Side-chain substitutions in an antibody against an XRE family regulator

The target was an XRE family transcriptional regulator from Campylobacterales, possibly a single domain of it, and the binder was an antibody Fv.

Target sequence: MNKEEFINRLKELNISKKEFSEMTDIPYSTINNWGTTRSDNKTLPVASWVESYLNYYEKAKKFDYIKKEVCGKC

Starting Fv: VH: QVQLVQSGAEVKKPGASVKVSCKASGYPFIFSSINWVRQAPGQGLEWMGDIDIKSGKTQYDKKFQGRVTMTRDTSISTAYMELSRLRSDDTAVYYCARIAPFSPSPLILSVWGQGTTVTVSS VL: DIQMTQSPSFLSASVGDRVTITCRASQGISNNLAWYQQKPEKAPKRLIYAASRLQSGVPSRFSGSGSGTEFTLTISSLQPEDFATYYCQQALSSLRTFGQGTKLEIK

Predicted starting complex, target first:
Amino acid sequence: MNKEEFINRLKELNISKKEFSEMTDIPYSTINNWGTTRSDNKTLPVASWVESYLNYYEKAKKFDYIKKEVCGKC
Amino acid sequence: QVQLVQSGAEVKKPGASVKVSCKASGYPFIFSSINWVRQAPGQGLEWMGDIDIKSGKTQYDKKFQGRVTMTRDTSISTAYMELSRLRSDDTAVYYCARIAPFSPSPLILSVWGQGTTVTVSS
Amino acid sequence: DIQMTQSPSFLSASVGDRVTITCRASQGISNNLAWYQQKPEKAPKRLIYAASRLQSGVPSRFSGSGSGTEFTLTISSLQPEDFATYYCQQALSSLRTFGQGTKLEIK
């Protein structure tokens, strides 16, 4: 995933970059550097595991919501 | 908000077992390792072992090998630590703490539970 | 196994003091070291990781330095909320090892 996709995905999930930093233990400055051009004119990519991580996060949140709605106070 | 919430305090007799729970929220539970660390009254931190949530693979400090079992239930984002054949010197606060495997420092305990006091007395 | 030794075990200091706590590893661990702060009846809180990286939300008066076998935690101007017990932890091996702790008390 590219930087634009990453930012849009965070917005969809209602997660700030700061919250993502806390969730993953990745420094905030590192997250901000994703998609920036380095001194060798190469772009620092979004880490390859991030898309899978956010997909699992979304599934877990949806599961918790459904479980709460179905059983009330589980 | 990343959070680990532990079960309540326990009072046990010597020879019994205790099972402490640690419920995770605010992150994808399977992308973590849950570590258990205990602290006897007035003493330092003592690492007991860990469990990789995705694989279920465990690693125990030799002091606890044969008495400790660490498990997890991914359906409820909860890790467990069970300590058997309790002795009075097992009286301690038991903490769970998480390691996020994709961090640049993946072996450092980033988020801690509030602790569970286990008292072993005759 | 990697042994972690902290010094001093106990330190008395006044508000505004510069405080240094040392942690030594029994073998080289590069920069694979964390520092934790623990206040009475609370869980430990991570201050420093990778020997010198400050955790988000930790005041800039805290700093870490060192590599290999010798590491320091420095508090540049001690505040009332900094009176606590401090632990180092090695992060090189999968077997986590803590130092024995340094209790920092008000003078």

The site comprised a loop, Asp25 to Pro27, and helical residues including Glu22, Met23, Trp49, Tyr53 and Tyr56. Antibody residues are marked HC (heavy chain) or LC (light chain) and numbered sequentially along each chain; unmarked residues belong to the target. All structures and outcomes were computed rather than measured, and may be mistaken.

1. The first round combined HC Y27K in CDR-H1 with HC F102L and S110N in CDR-H3. The starting Fv could not be placed reliably on the target, so its contacts were unknown. The variant ranked worse and was also unplaced. Two aromatic rings had gone, but no single substitution could be blamed.

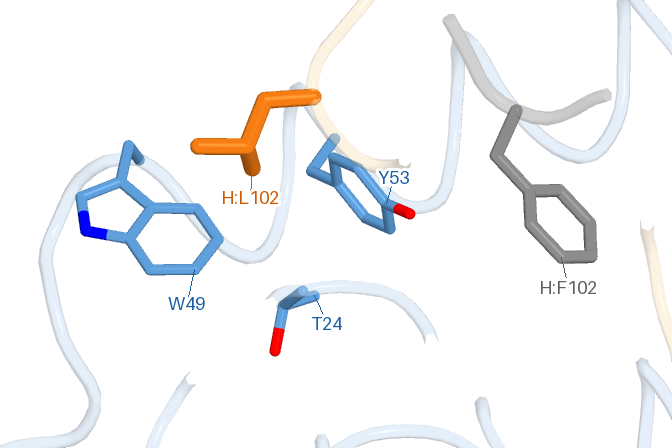
HC F102L near Thr24, Trp49 and Tyr53, with the old binder overlaid on the new pose (old side chain gray, new orange, target blue). In every panel, a dashed line is a polar contact in that particular model; the text goes by what most predictions agree on, which may be fewer bonds.

2. HC S103K replaced a small CDR-H3 hydroxyl side chain, its partners unknown, with a long, positive one. Computed binding went down. The binding geometry stayed uncertain and offered no explanation.

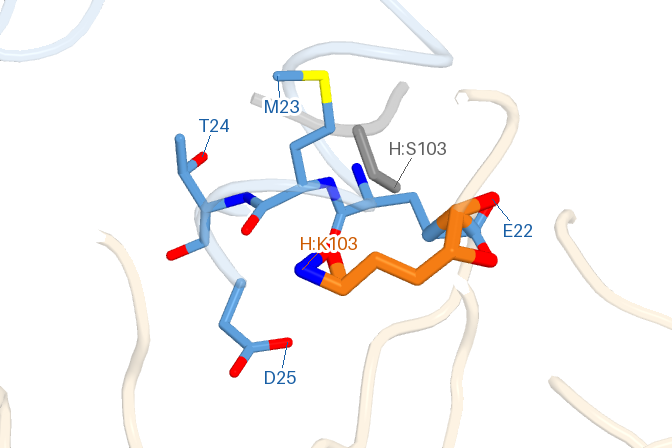
HC S103K overlaid near Glu22, Met23, Thr24 and Asp25.

3. HC P28K exchanged a rigid CDR-H1 proline, also without assigned contacts, for lysine. The calculation disfavored it. No dependable interface emerged to show whether charge, length or flexibility mattered.

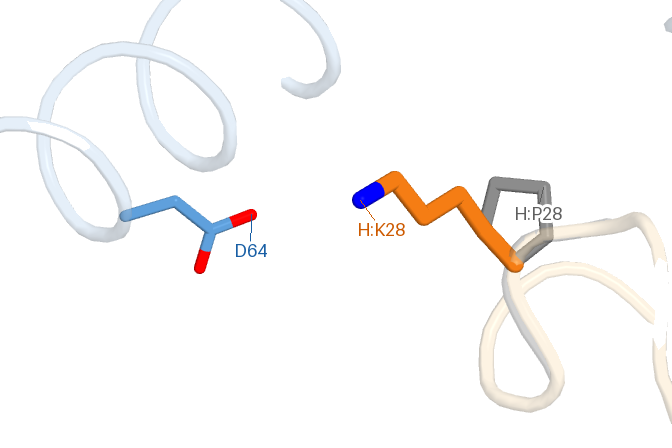
HC P28K overlaid near Asp64.

4. HC Y27I, R98Y and P104F removed an aromatic ring from CDR-H1 and added two to CDR-H3 of the unplaced starting Fv. The combination was inferior by the score. Its position remained doubtful, and the loss of arginine could not be separated from the other changes.

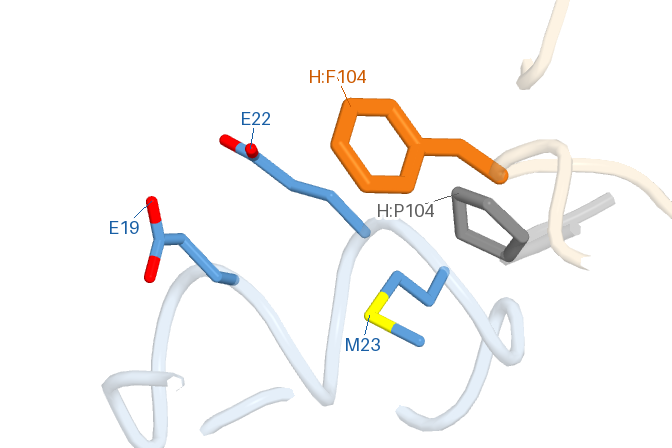
HC P104F overlaid near Glu19, Glu22 and Met23.

5. HC G26A, I30Y and P104F enlarged three loop residues whose contacts were undefined. Together they were predicted to diminish binding. The extra nonpolar surface produced no clear fit.

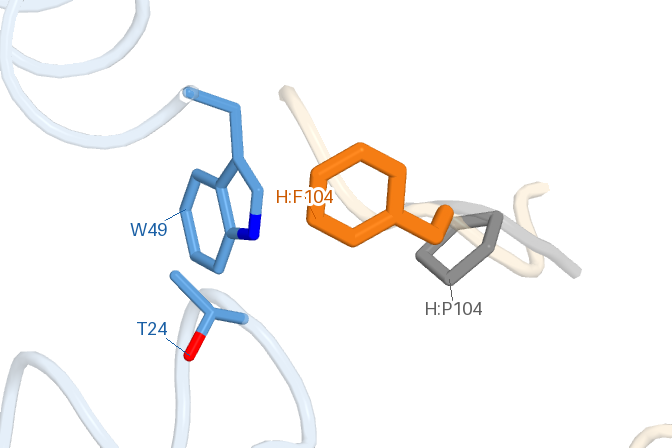
HC P104F overlaid near Thr24 and Trp49.

6. HC Y27D, S103N and I108V put an acid in CDR-H1, and an amide and a shorter branched side chain in CDR-H3. This variant ranked worse than the start, with no trustworthy contacts to explain why.

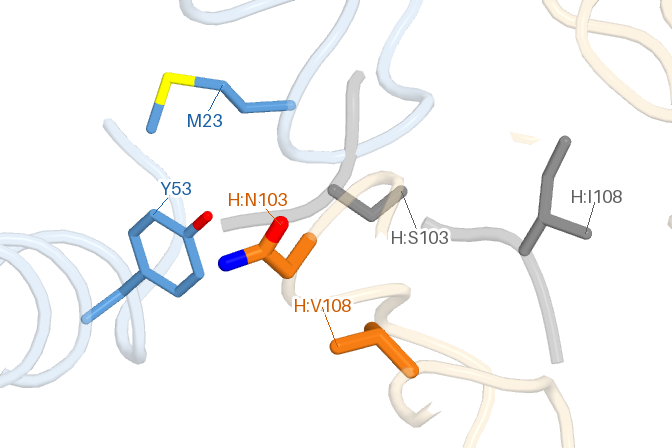
HC S103N and I108V overlaid near Met23 and Tyr53.

7. HC G26F, F31Y and S103D added a ring, a hydroxyl and a negative charge, respectively, to the starting loops. Computed binding fell, and the antibody's orientation remained unresolved.

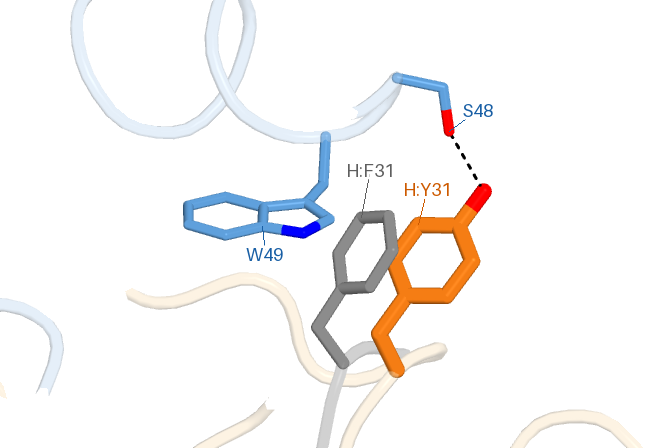
HC F31Y overlaid near Ser48 and Trp49.

8. HC G26L, R98Y and F102I replaced a flexible glycine, a charged arginine and a flat phenylalanine. The set was disfavored by the calculation, again without an interpretable interface. The starting Fv was still the best design so far.

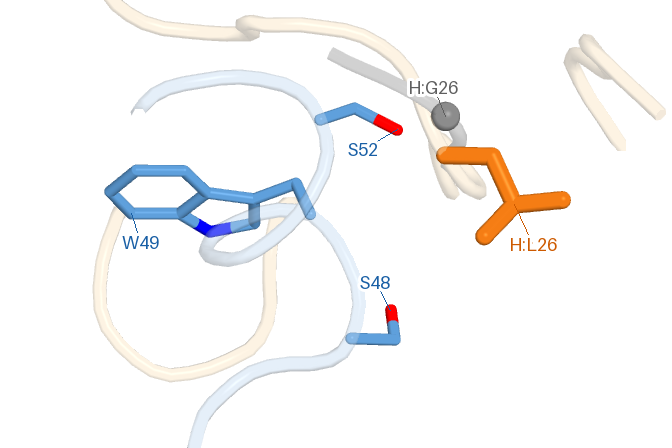
HC G26L overlaid near Ser48, Trp49 and Ser52.

9. HC S110N alone changed a CDR-H3 serine of unknown contacts to asparagine. It ranked far better and was carried forward. The complex was now well defined, with HC Asn110 lying against Asp25 and hydrogen bonding to it. The amide probably reached this acidic residue more readily than a short serine could. The same substitution had appeared in round 1, so HC Y27K, F102L or both had apparently cancelled its benefit.

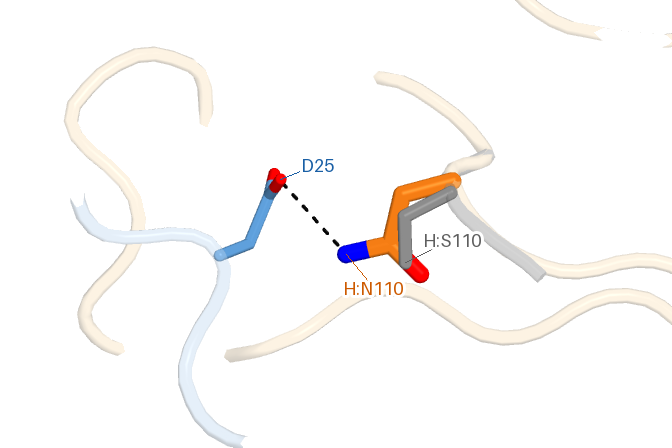
HC S110N beside Asp25.

10. HC S103L replaced a serine that touched Asp25 and formed a hydrogen bond with it. Computed binding dropped sharply, and the defined binding mode was lost. Leucine cannot donate a side-chain hydrogen bond and may have crowded the carboxylate. A need for a small polar residue would also fit the earlier lysine, asparagine and aspartate variants, although the last two carried other substitutions.

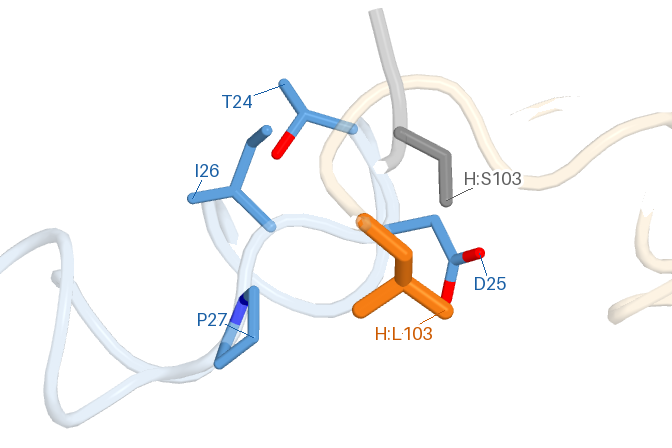
HC S103L laid onto the earlier pose beside Thr24, Asp25, Ile26 and Pro27.

11. HC P28A was combined with LC Y49R and LC L92Y. HC Pro28 had rested against Tyr53, Tyr56 and Tyr57, framework residue LC Tyr49 had grazed Pro27, and LC Leu92 in CDR-L3 had made no lasting contact. The variant was superior by the score, and all three substitutions were kept. HC Ala28 retained the tyrosine contacts and gained a backbone hydrogen bond to Tyr53, while HC Phe31 newly met Ser52. Contacts at the two LC positions were unchanged. Alanine has the backbone NH that proline lacks, a plausible source of the gain, but it was never tested alone. Lysine also has that NH, so its result in round 3 may have reflected its side chain or the absence of HC Asn110.

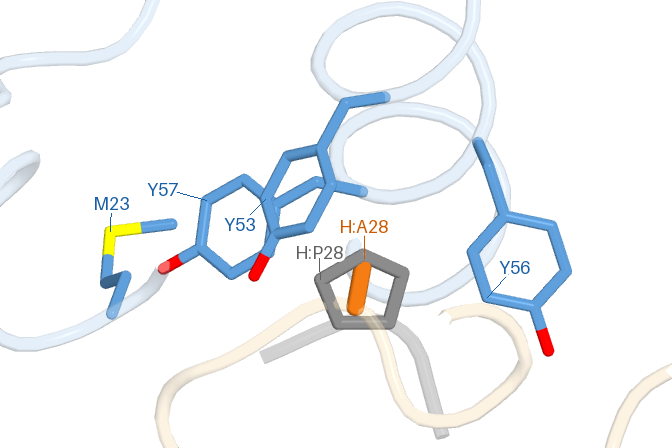
HC P28A among Met23, Tyr53, Tyr56 and Tyr57.

12. HC G26Y, Y27I and R98I altered the residues around Met23. HC Gly26 had brushed Met23 and Tyr57, HC Tyr27 had leaned on Met23, and HC Arg98 had hydrogen bonded to the backbone of Glu22 and Met23. The variant ranked far worse and could no longer be placed with confidence. Isoleucine cannot replace arginine as a donor to backbone carbonyls, though the lost ring or the bulk replacing glycine may also have contributed.

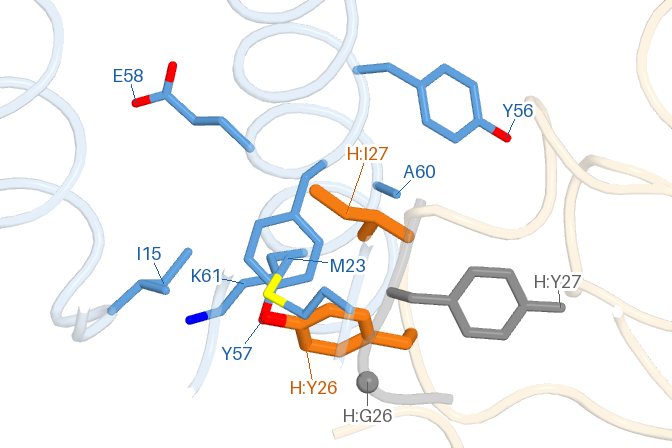
HC Y27I and G26Y laid onto the earlier pose, with Met23, Tyr56 and Tyr57 among the residues drawn.

13. HC Y27L, R98S and P104L changed the same tyrosine and arginine, along with a CDR-H3 proline that sat against Pro27. They were predicted to diminish binding greatly, and no reliable complex remained. Every variant lacking HC Tyr27 or HC Arg98 had ranked worse, which suggested that they mattered, although neither was changed alone.

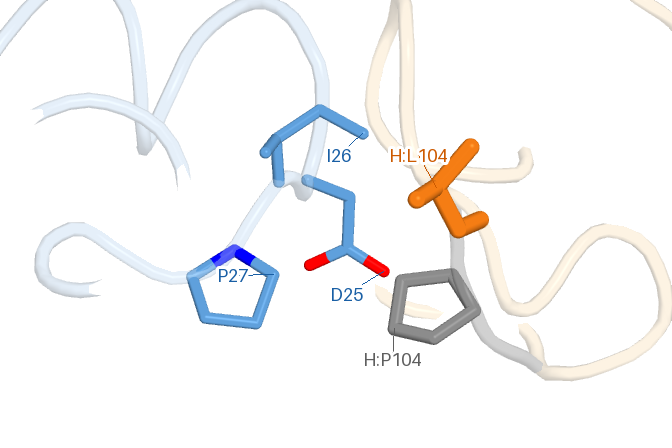
HC P104L laid onto the earlier pose beside Asp25, Ile26 and Pro27.

14. HC A28I, I108S and N110D replaced the alanine facing the target's tyrosines, an isoleucine with no persistent target contact, and the asparagine bonded to Asp25. The calculation strongly disfavored them, and the binding mode became uncertain. Aspartate would put a negative charge beside Asp25 in place of a donor, making repulsion a likely cause. The other two substitutions could have added to the loss.

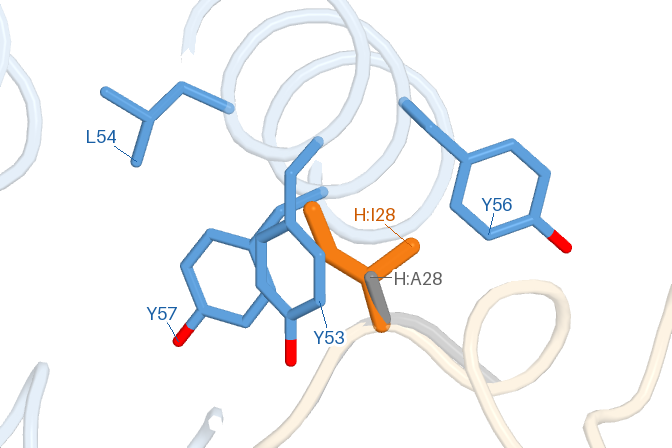
HC A28I laid onto the earlier pose beside Tyr53, Leu54, Tyr56 and Tyr57.

15. HC F102Y added a hydroxyl to a CDR-H3 ring nestled against Trp49 and Tyr53. Computed binding was essentially unchanged, and phenylalanine was retained. The tyrosine kept contact with Trp49 but not Tyr53. Either ring seemed adequate against the tryptophan, with no net benefit from the hydroxyl.

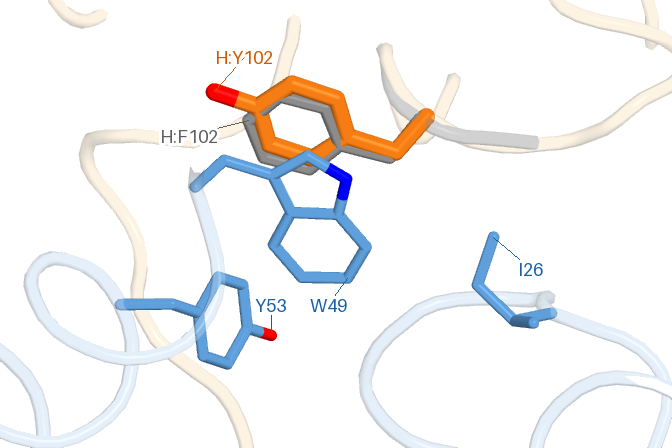
HC F102Y beside Ile26, Trp49 and Tyr53.

16. HC I99S exchanged a hydrophobic CDR-H3 residue, which had no consistent contact with the target, for a small polar one. It was predicted to boost binding and was kept. The serine did not engage the target steadily either, so contacts did not explain the gain. An effect on loop shape next to HC Arg98 was one possibility.

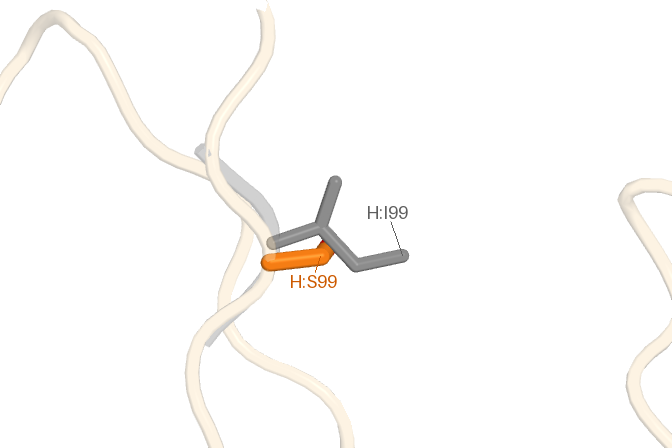
HC I99S, with no target residue close enough to be drawn.

The design from round 16 was the best overall. It carried HC P28A, I99S and S110N with LC Y49R and L92Y, ranked far better than the start, and had a confidently predicted interface.

Final Fv: VH: QVQLVQSGAEVKKPGASVKVSCKASGYAFIFSSINWVRQAPGQGLEWMGDIDIKSGKTQYDKKFQGRVTMTRDTSISTAYMELSRLRSDDTAVYYCARSAPFSPSPLILNVWGQGTTVTVSS VL: DIQMTQSPSFLSASVGDRVTITCRASQGISNNLAWYQQKPEKAPKRLIRAASRLQSGVPSRFSGSGSGTEFTLTISSLQPEDFATYYCQQAYSSLRTFGQGTKLEIK

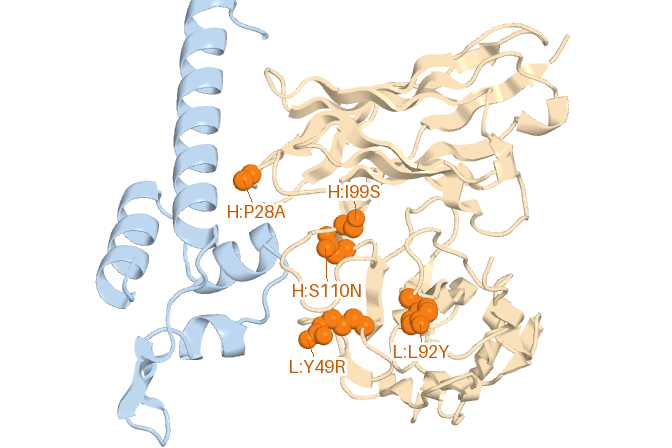
The final complex, with the target pale blue, the binder pale orange and the side chains that differ from the start as orange spheres.

Above all, the predictions favored polar partners for Asp25: an amide at HC 110 and a small hydroxyl at HC 103, joined in the model by a salt bridge from the untested LC Arg46. Nearby, HC Arg98 bonded to the backbone of Glu22 and Met23, HC Val2 lay against both residues, HC Tyr27 covered Met23, and HC Pro104 met Pro27.

On the target's aromatic helix, the favored design used nonpolar contacts. It had a small residue with a free backbone NH at HC 28, HC Ile30 against Tyr56, and HC Phe31 against Ser52, Tyr53 and Tyr56. Either phenylalanine or tyrosine at HC 102 suited Trp49, and serine was preferred to isoleucine at HC 99 despite making no steady contact. The predictions argued against leucine or lysine at HC 103. Less certainly, because the evidence came from combined substitutions, they also argued against an acid at HC 110 and against replacing HC Gly26, HC Tyr27 or HC Arg98.